Changing a nanobody against a thioesterase

The target was a thioesterase from Gammaproteobacteria: MDSLGHVNNARYFTFSETARLAYRDAHFSGVELPPNQDLILARTGCDFIQQLKYPDDLDLGCRVMKLGRSSIVFDVAMFRTNSDQLVAVSEAITVWFDYGAQATVPVPDALRDALTAFEPDLGQAS

The starting nanobody, numbered sequentially along its chain, was: DVQLVESGGGLVQPGGSLRLSCAASESIFRNYLMAWYRQGPGEQRELVAVILSDGKTAYADSVKGRFTISRDNAKNMVYLLMSNLRPEDTAVYYCNRGIFGPWGQGTQVTVSS

In silico complex, binder last:
Amino acid sequence: MDSLGHVNNARYFTFSETARLAYRDAHFSGVELPPNQDLILARTGCDFIQQLKYPDDLDLGCRVMKLGRSSIVFDVAMFRTNSDQLVAVSEAITVWFDYGAQATVPVPDALRDALTAFEPDLGQAS
Amino acid sequence: DVQLVESGGGLVQPGGSLRLSCAASESIFRNYLMAWYRQGPGEQRELVAVILSDGKTAYADSVKGRFTISRDNAKNMVYLLMSNLRPEDTAVYYCNRGIFGPWGQGTQVTVSS
């Protein structure tokens, strides 16, 4: 929080991570996945539309926008709770990573199937 | 990947209107987010408008009430209707499905008397 009561820009990346973790908890936890494998963040960014002031509360929306061989790209939309106004958008490029082997690996078929079932847009020829 | 091509720019007088178009090479009808950005002379690229897959929209304060973003998923098109244009709206306008590139060539809008 800066001296003018505005939310520090670094806080938006924390909000983006919170949204992705909630997505993961909701949609990955029912999938049998190889041990020591999980997401790793490769690149992220945020575009600000309106500046937040403390104590604004946010609602977060999160979807997978692209599913590659090893990559999962998330879009996050951040809304001011009391007005339903969009205040920021974030994109996170993650890859499926084997922490034991310390290497990027393909998204497991079980996870790909689960995400495609939940996100119909991913099942189209894209 | 999806290729996005912007068009519809031009020279217009203050107070005028233009409709920008963004044509996609692949289906965009279920992409979560589509956006318009602009970059003025010597400036950084800035977000102008967004539209989500559920139809929600948001605008930069500088254009709110004057610009309208829309999408036509059947035609793989995103539009930006710009009304009551001002000289400060002069910029190259880009559409994109995310925050990162690749960026297209954009379409030039010049507002001058």

All structures and outcomes here were predicted by computer, and no assay decided how any design ranked.

The first design made Y32D in CDR1, exchanging an aromatic ring for a short, negatively charged side chain. The starting nanobody could not be placed reliably on the target, so the contacts of Tyr32, like those of its other residues, were unknown. The design ranked worse. It too lacked a settled pose, leaving no contacts to explain the result, and the starting sequence remained the parent, the design on which the next changes were made.

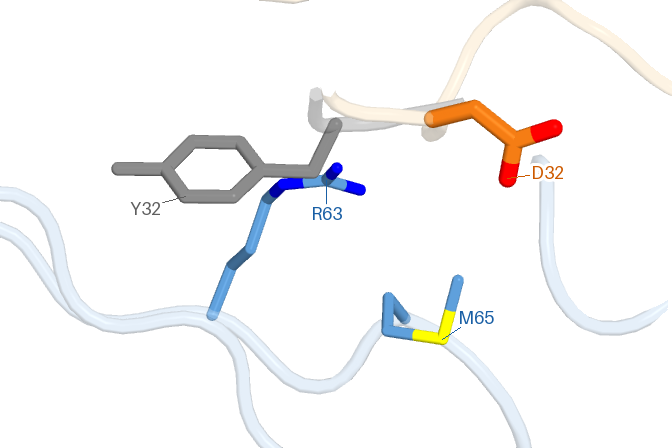
Y32D near target Arg63 and Met65, with the old binder laid onto the new pose, the old side chain gray, the new one orange and target residues blue. Each close-up shows one of several predicted models, with close polar atoms joined by dashes; the text goes by what most predictions agree on, which may be fewer bonds.

The next design paired R30N, which removed a positive charge from CDR1, with F100Y, which added a hydroxyl to a ring in CDR3. It ranked worse than the parent, and its position on the target stayed uncertain.

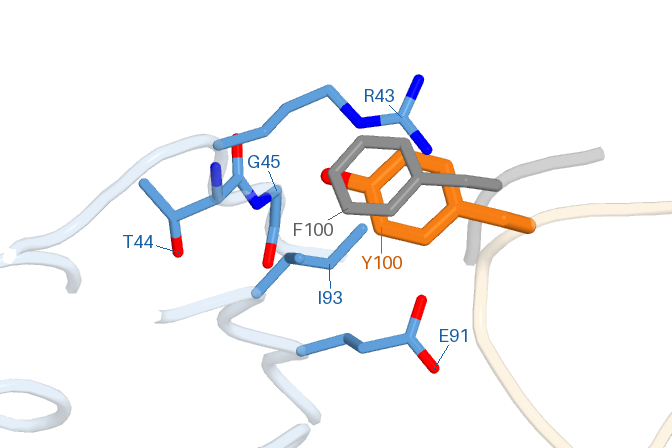
F100Y with target Arg43, Thr44, Gly45, Glu91 and Ile93.

F100Y was then combined with I99M, which replaced its branched CDR3 neighbor with a longer, more flexible side chain. This pair also ranked worse, again without a dependable pose.

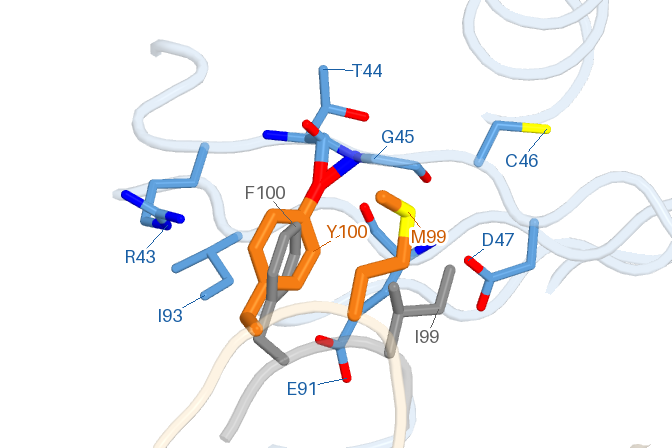
F100Y and I99M beside target Arg43 to Asp47, Glu91 and Ile93.

Another design carried F100Y alone. It ranked worse, showing that the added hydroxyl was unfavorable by itself in the starting sequence, though no reliable contacts showed why.

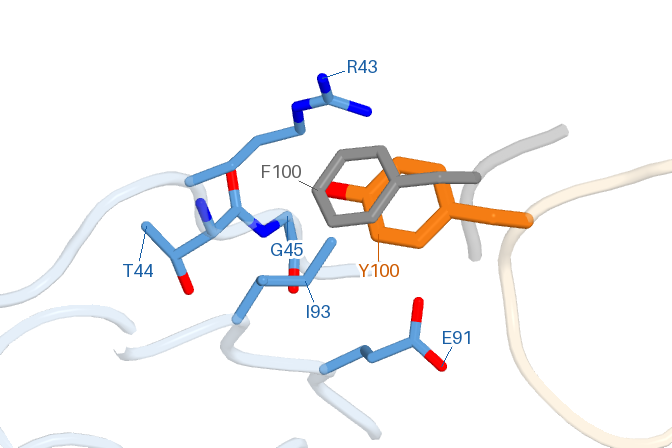
F100Y near target Arg43, Glu91 and Ile93.

In CDR1, E26L replaced an acid with a hydrophobic side chain, while F29I replaced a ring with a branched aliphatic one. The result ranked worse and still had no clear placement.

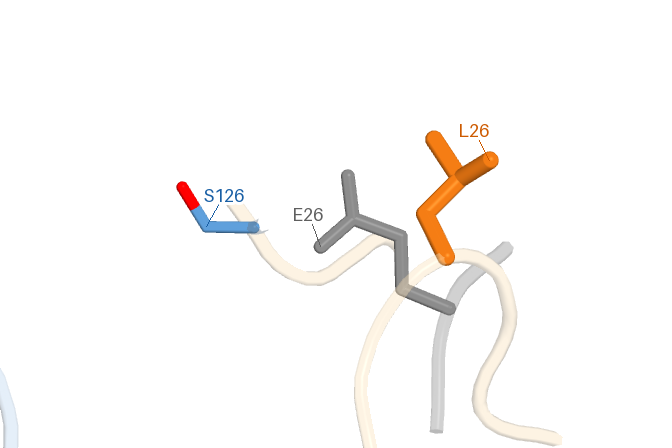
E26L with target Ser126.

S27K and N31D next added opposite charges to CDR1, alongside the conservative changes L52I in CDR2 and R97K in CDR3. Together they ranked worse, with no trustworthy interface to interpret.

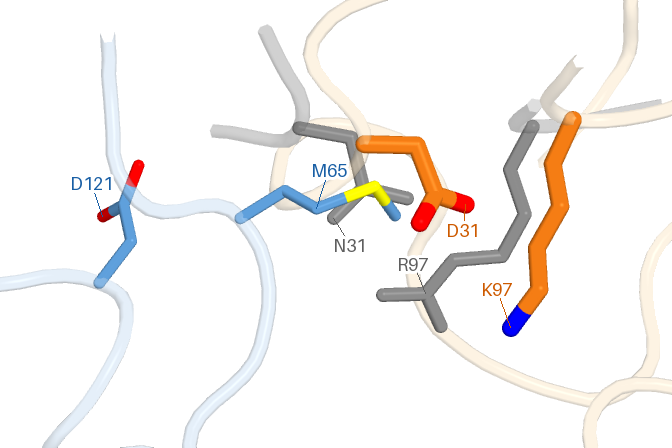
R97K and N31D with target Met65 and Asp121.

The following design joined N31D and L33M in CDR1 to G98P and I99T in CDR3. Proline restricts a backbone that glycine leaves flexible, and threonine is more polar than isoleucine. The ranking was worse, and the pose remained unresolved.

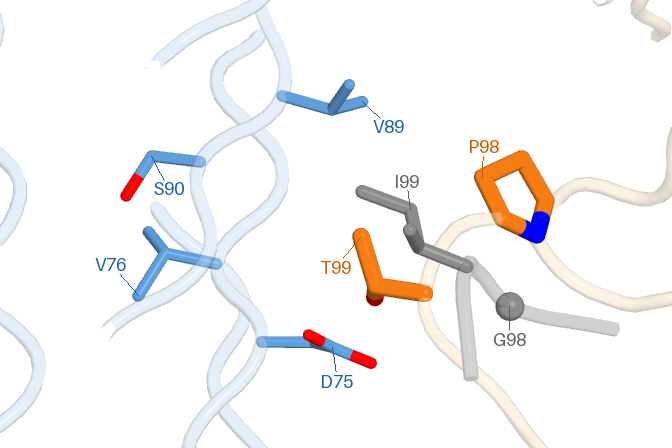
I99T and G98P near target Asp75, Val76, Val89 and Ser90, with the old binder laid onto the new pose.

E26S, L52Y, R97E and F100Y altered all three loops, adding hydroxyl groups and reversing a charge in CDR3. This design ranked worse as well and could not be placed with confidence.

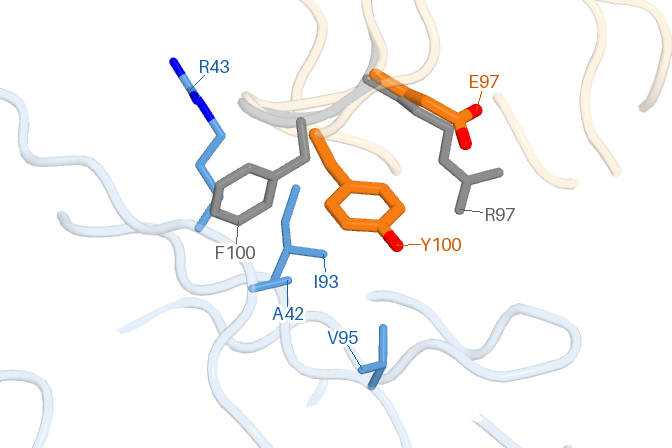
F100Y and R97E near target Ala42, Arg43, Ile93 and Val95, with the old binder laid onto the new pose.

S27T and R30K preserved a hydroxyl and a positive charge in CDR1 while changing the shapes that carried them. The pair ranked worse and left the pose in doubt, so the starting sequence was still the parent.

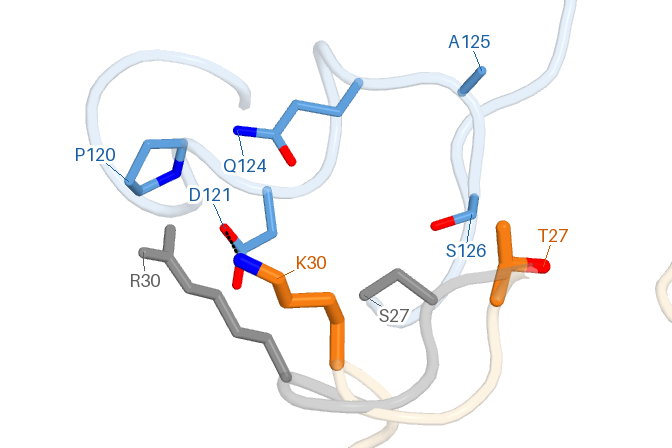
R30K and S27T with target Pro120, Asp121 and Gln124 to Ser126.

F29N put a small polar amide in place of the CDR1 ring of Phe29, whose contacts were unknown. The design ranked better and became the parent. The nanobody now had a well-defined predicted pose, yet Asn29 made no consistent contact with the target. The benefit may therefore have been indirect, perhaps through the shape of the loop. The earlier isoleucine here had come with another change, so it offered no clean comparison.

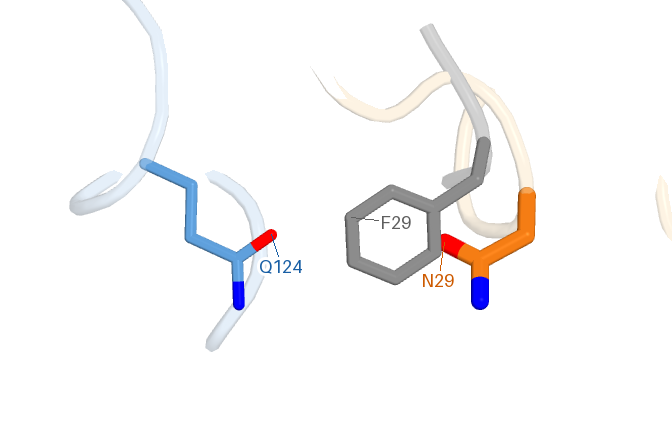
F29N with target Gln124.

On this parent, Y32L changed a CDR1 tyrosine that lay against target Gly61, Arg63, Asp75 and Ala77. The design ranked worse, and the defined pose was lost. Small residues such as glycine and alanine can leave room for a broad ring on the face of a sheet, and leucine probably covered that surface less well. Tyr32 stayed.

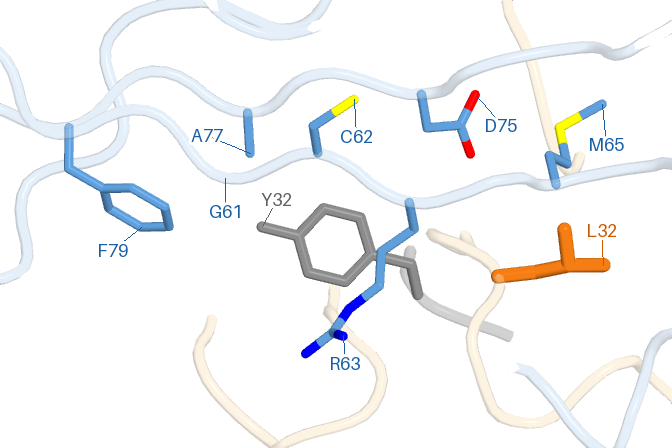
Y32L with target Gly61, Arg63, Asp75, Ala77 and Phe79.

R30H and Y59W came next. In CDR1, Arg30 had rested against target Asp121 and formed a salt bridge with it, while Tyr59 in CDR2 only grazed target Ile49. The design ranked about the same and was not carried forward. His30 still lay against Asp121 but without the salt bridge, and Trp59 merely brushed target Ile49 and Gln50. The salt bridge apparently mattered little, as is common for exposed ion pairs, although the two changes could have offset each other.

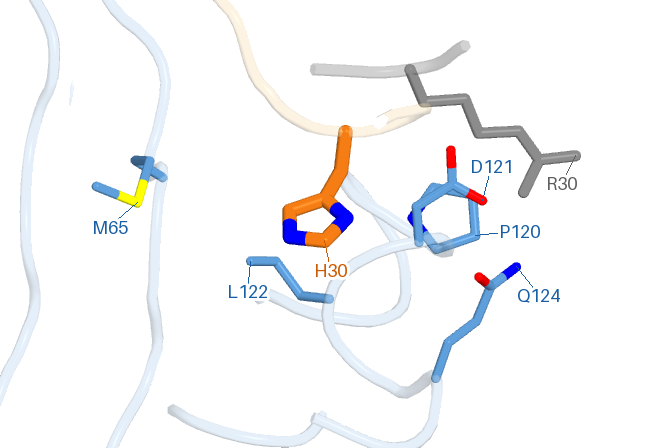
R30H with target Met65, Pro120, Asp121, Leu122 and Gln124.

Another design combined Y32F, S53A, R97D and F100D. Tyr32 covered the target patch around Gly61, Ser53 in CDR2 lightly touched target Arg63, and Arg97 leaned on target Met65. Phe100 contacted target Arg43, Thr44, Gly45, Glu91 and Ile93, with a backbone hydrogen bond to Glu91. The design ranked far worse and had no reliable pose. Placing aspartates against the nonpolar Met65 and Ile93 was a plausible cause, since burying a charge is costly, but no single change was isolated.

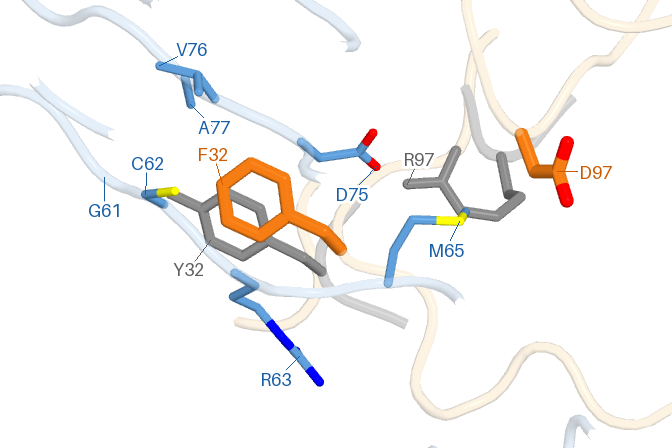
Y32F and R97D with target Gly61, Arg63, Met65, Asp75 and Ala77.

Y32R was then paired with V50L. The Tyr32 ring sat next to target Arg63 and Asp75, and Val50 in CDR2 rested on target Leu86. This pair ranked far worse than the parent, and its placement became uncertain. Arginine may have fitted the ring's site poorly or been repelled by Arg63, while the larger Leu50 may have crowded Leu86.

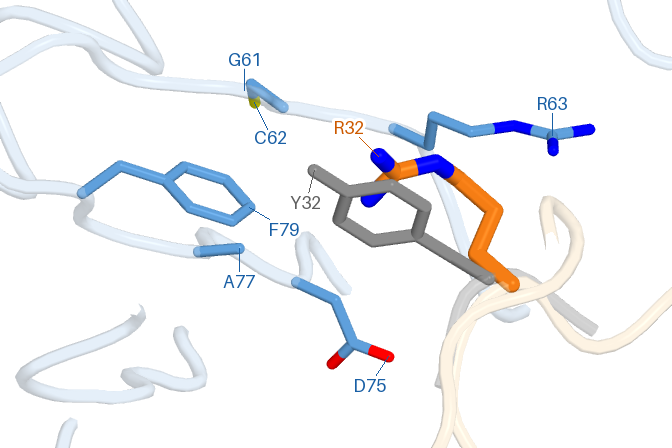
Y32R near target Gly61, Arg63, Asp75 and Ala77, with the variant laid onto the parent's pose.

F100L alone replaced the CDR3 ring that spanned target Arg43 to Gly45, Glu91 and Ile93. The ranking was essentially unchanged, and the parent kept Phe100. Leu100 retained the backbone hydrogen bond and the packing against Glu91 and Ile93 but gave up the Arg43 to Gly45 stretch, while binder Ile99 gained contact with target Val89. A nonpolar side chain without a ring thus seemed sufficient here.

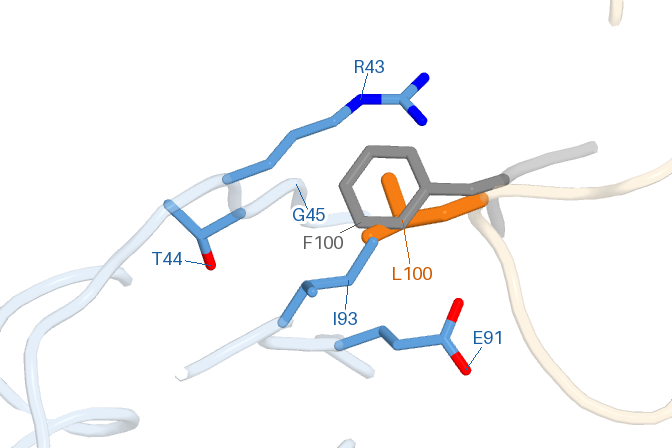
F100L with target Arg43, Thr44, Gly45, Glu91 and Ile93.

E26S, R30N, G98Q and I99S followed. Binder Glu26 and Gly98 had made only glancing contact with target Ala125 and Glu91, respectively, and Arg30 held the salt bridge to target Asp121. Ile99 nestled against target Gly45, Cys46, Asp47, Ser90 and Glu91, with a backbone hydrogen bond to Glu91. The combination ranked far worse, and no clear pose survived. Serine may have left the isoleucine's site underfilled, or glutamine may have disturbed a turn that needed glycine, but the effects could not be separated.

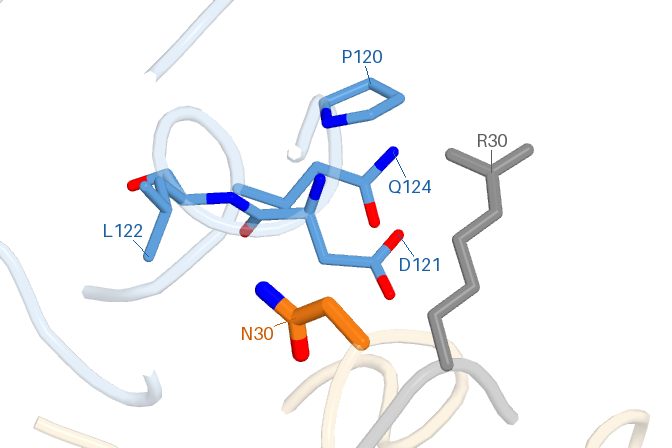
R30N near target Pro120, Asp121, Leu122 and Gln124, with the variant laid onto the parent's pose.

The next design made R30G, Y32W, L52F and F100L. In the parent, Arg30 paired with target Asp121, Tyr32 covered target Gly61, Arg63, Asp75 and Ala77, Leu52 in CDR2 touched target Phe79, and Phe100 reached from target Arg43 to Ile93. The design ranked far better and became the parent, with all four changes kept.

Trp32 held the tyrosine's contacts and extended them to target Cys62 and Val76. Phe52 reached target Ala77 and Leu86 as well as Phe79. Leu100 lay against target Arg43, Thr44, Glu91 and Ile93, with backbone hydrogen bonds to Arg43 and Glu91, and Ile99 again picked up target Val89. Gly30 only skimmed Asp121. The larger rings at positions 32 and 52 probably covered adjoining parts of the sheet more fully. That reading agreed with F100L having been neutral alone, but neither ring was tested separately, and glycine might also have helped CDR1 settle.

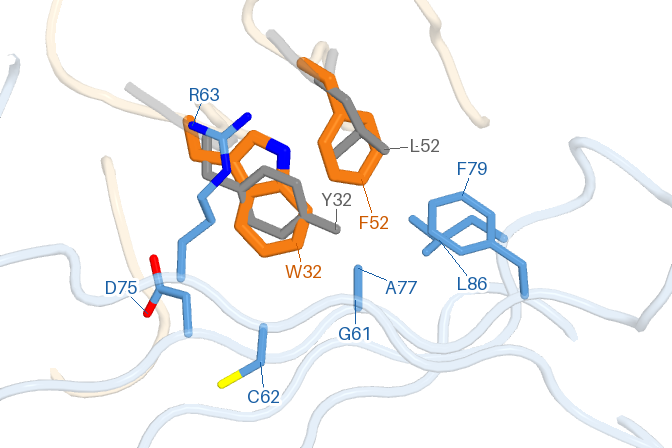
Y32W and L52F with target Gly61, Cys62, Arg63, Ala77, Phe79 and Leu86.

A58N and I99V were made on this new parent. Ala58 in CDR2 had touched target Leu86, and Ile99 had contacted target Gly45 to Asp47 and Val89 to Glu91. The pair ranked better and was kept. Asn58 stayed against Leu86 and added a hydrogen bond to the backbone of target Asp84. Val99 lost the contact with Asp47 but retained the rest, including its backbone hydrogen bond to Glu91. The new hydrogen bond may have helped, as may a smaller hydrophobic group beside the charged Asp47, though neither change could be credited alone.

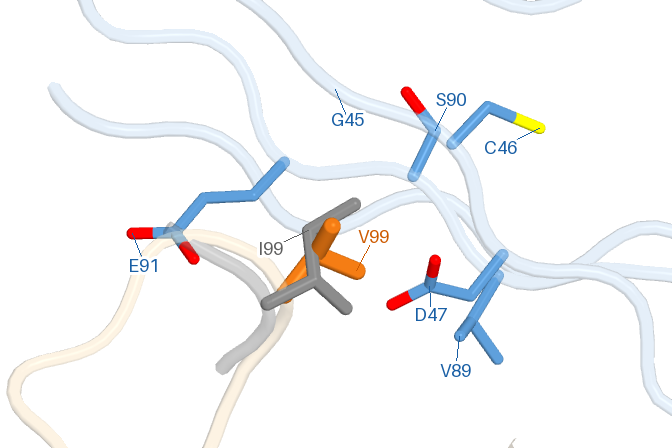
I99V with target Gly45, Cys46, Asp47, Val89, Ser90 and Glu91.

That design was the best overall. It carried F29N, R30G, Y32W, L52F, A58N, I99V and F100L, ranked far better than the start, and had a confidently predicted interface.

Its sequence was: DVQLVESGGGLVQPGGSLRLSCAASESINGNWLMAWYRQGPGEQRELVAVIFSDGKTNYADSVKGRFTISRDNAKNMVYLLMSNLRPEDTAVYYCNRGVLGPWGQGTQVTVSS

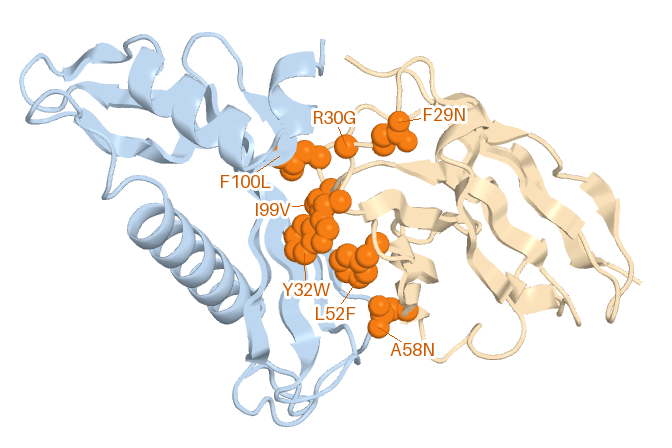
The whole final complex, with the target pale blue, the binder pale orange and the side chains that differ from the start as orange spheres.

The predictions favored a binder that covered the target's strands with aromatic and aliphatic side chains. A large flat ring at binder position 32, tryptophan in the best design, suited target Gly61 to Arg63 and Asp75 to Ala77. Beside it, Phe52 covered target Ala77, Phe79 and Leu86, with Val50 also on Leu86. In CDR3, the favored arrangement was a branched hydrophobic residue at position 99 and leucine or phenylalanine at 100, with backbone hydrogen bonds from both positions to target Glu91.

Polar contacts completed the modelled interface. Binder Asn58 and Lys56 engaged target Asp84 through a hydrogen bond and a salt bridge, respectively. From the framework, Asp1 paired with target Lys66 and Tyr37 hydrogen bonded to target Asp47, while Leu47 lay against target Asp47 and Ile49. Of these positions, only 58 was varied. Asparagine was favored at binder position 29 despite making no steady contact, whereas the salt bridge from position 30 was dispensable.

The predictions argued against aliphatic or charged residues at position 32, and against tyrosine at 100, at least in the starting sequence. They also disfavored designs with acids at 97 or 100, polar residues at 99 or replacements for Gly98, although those changes were only seen in combination with others.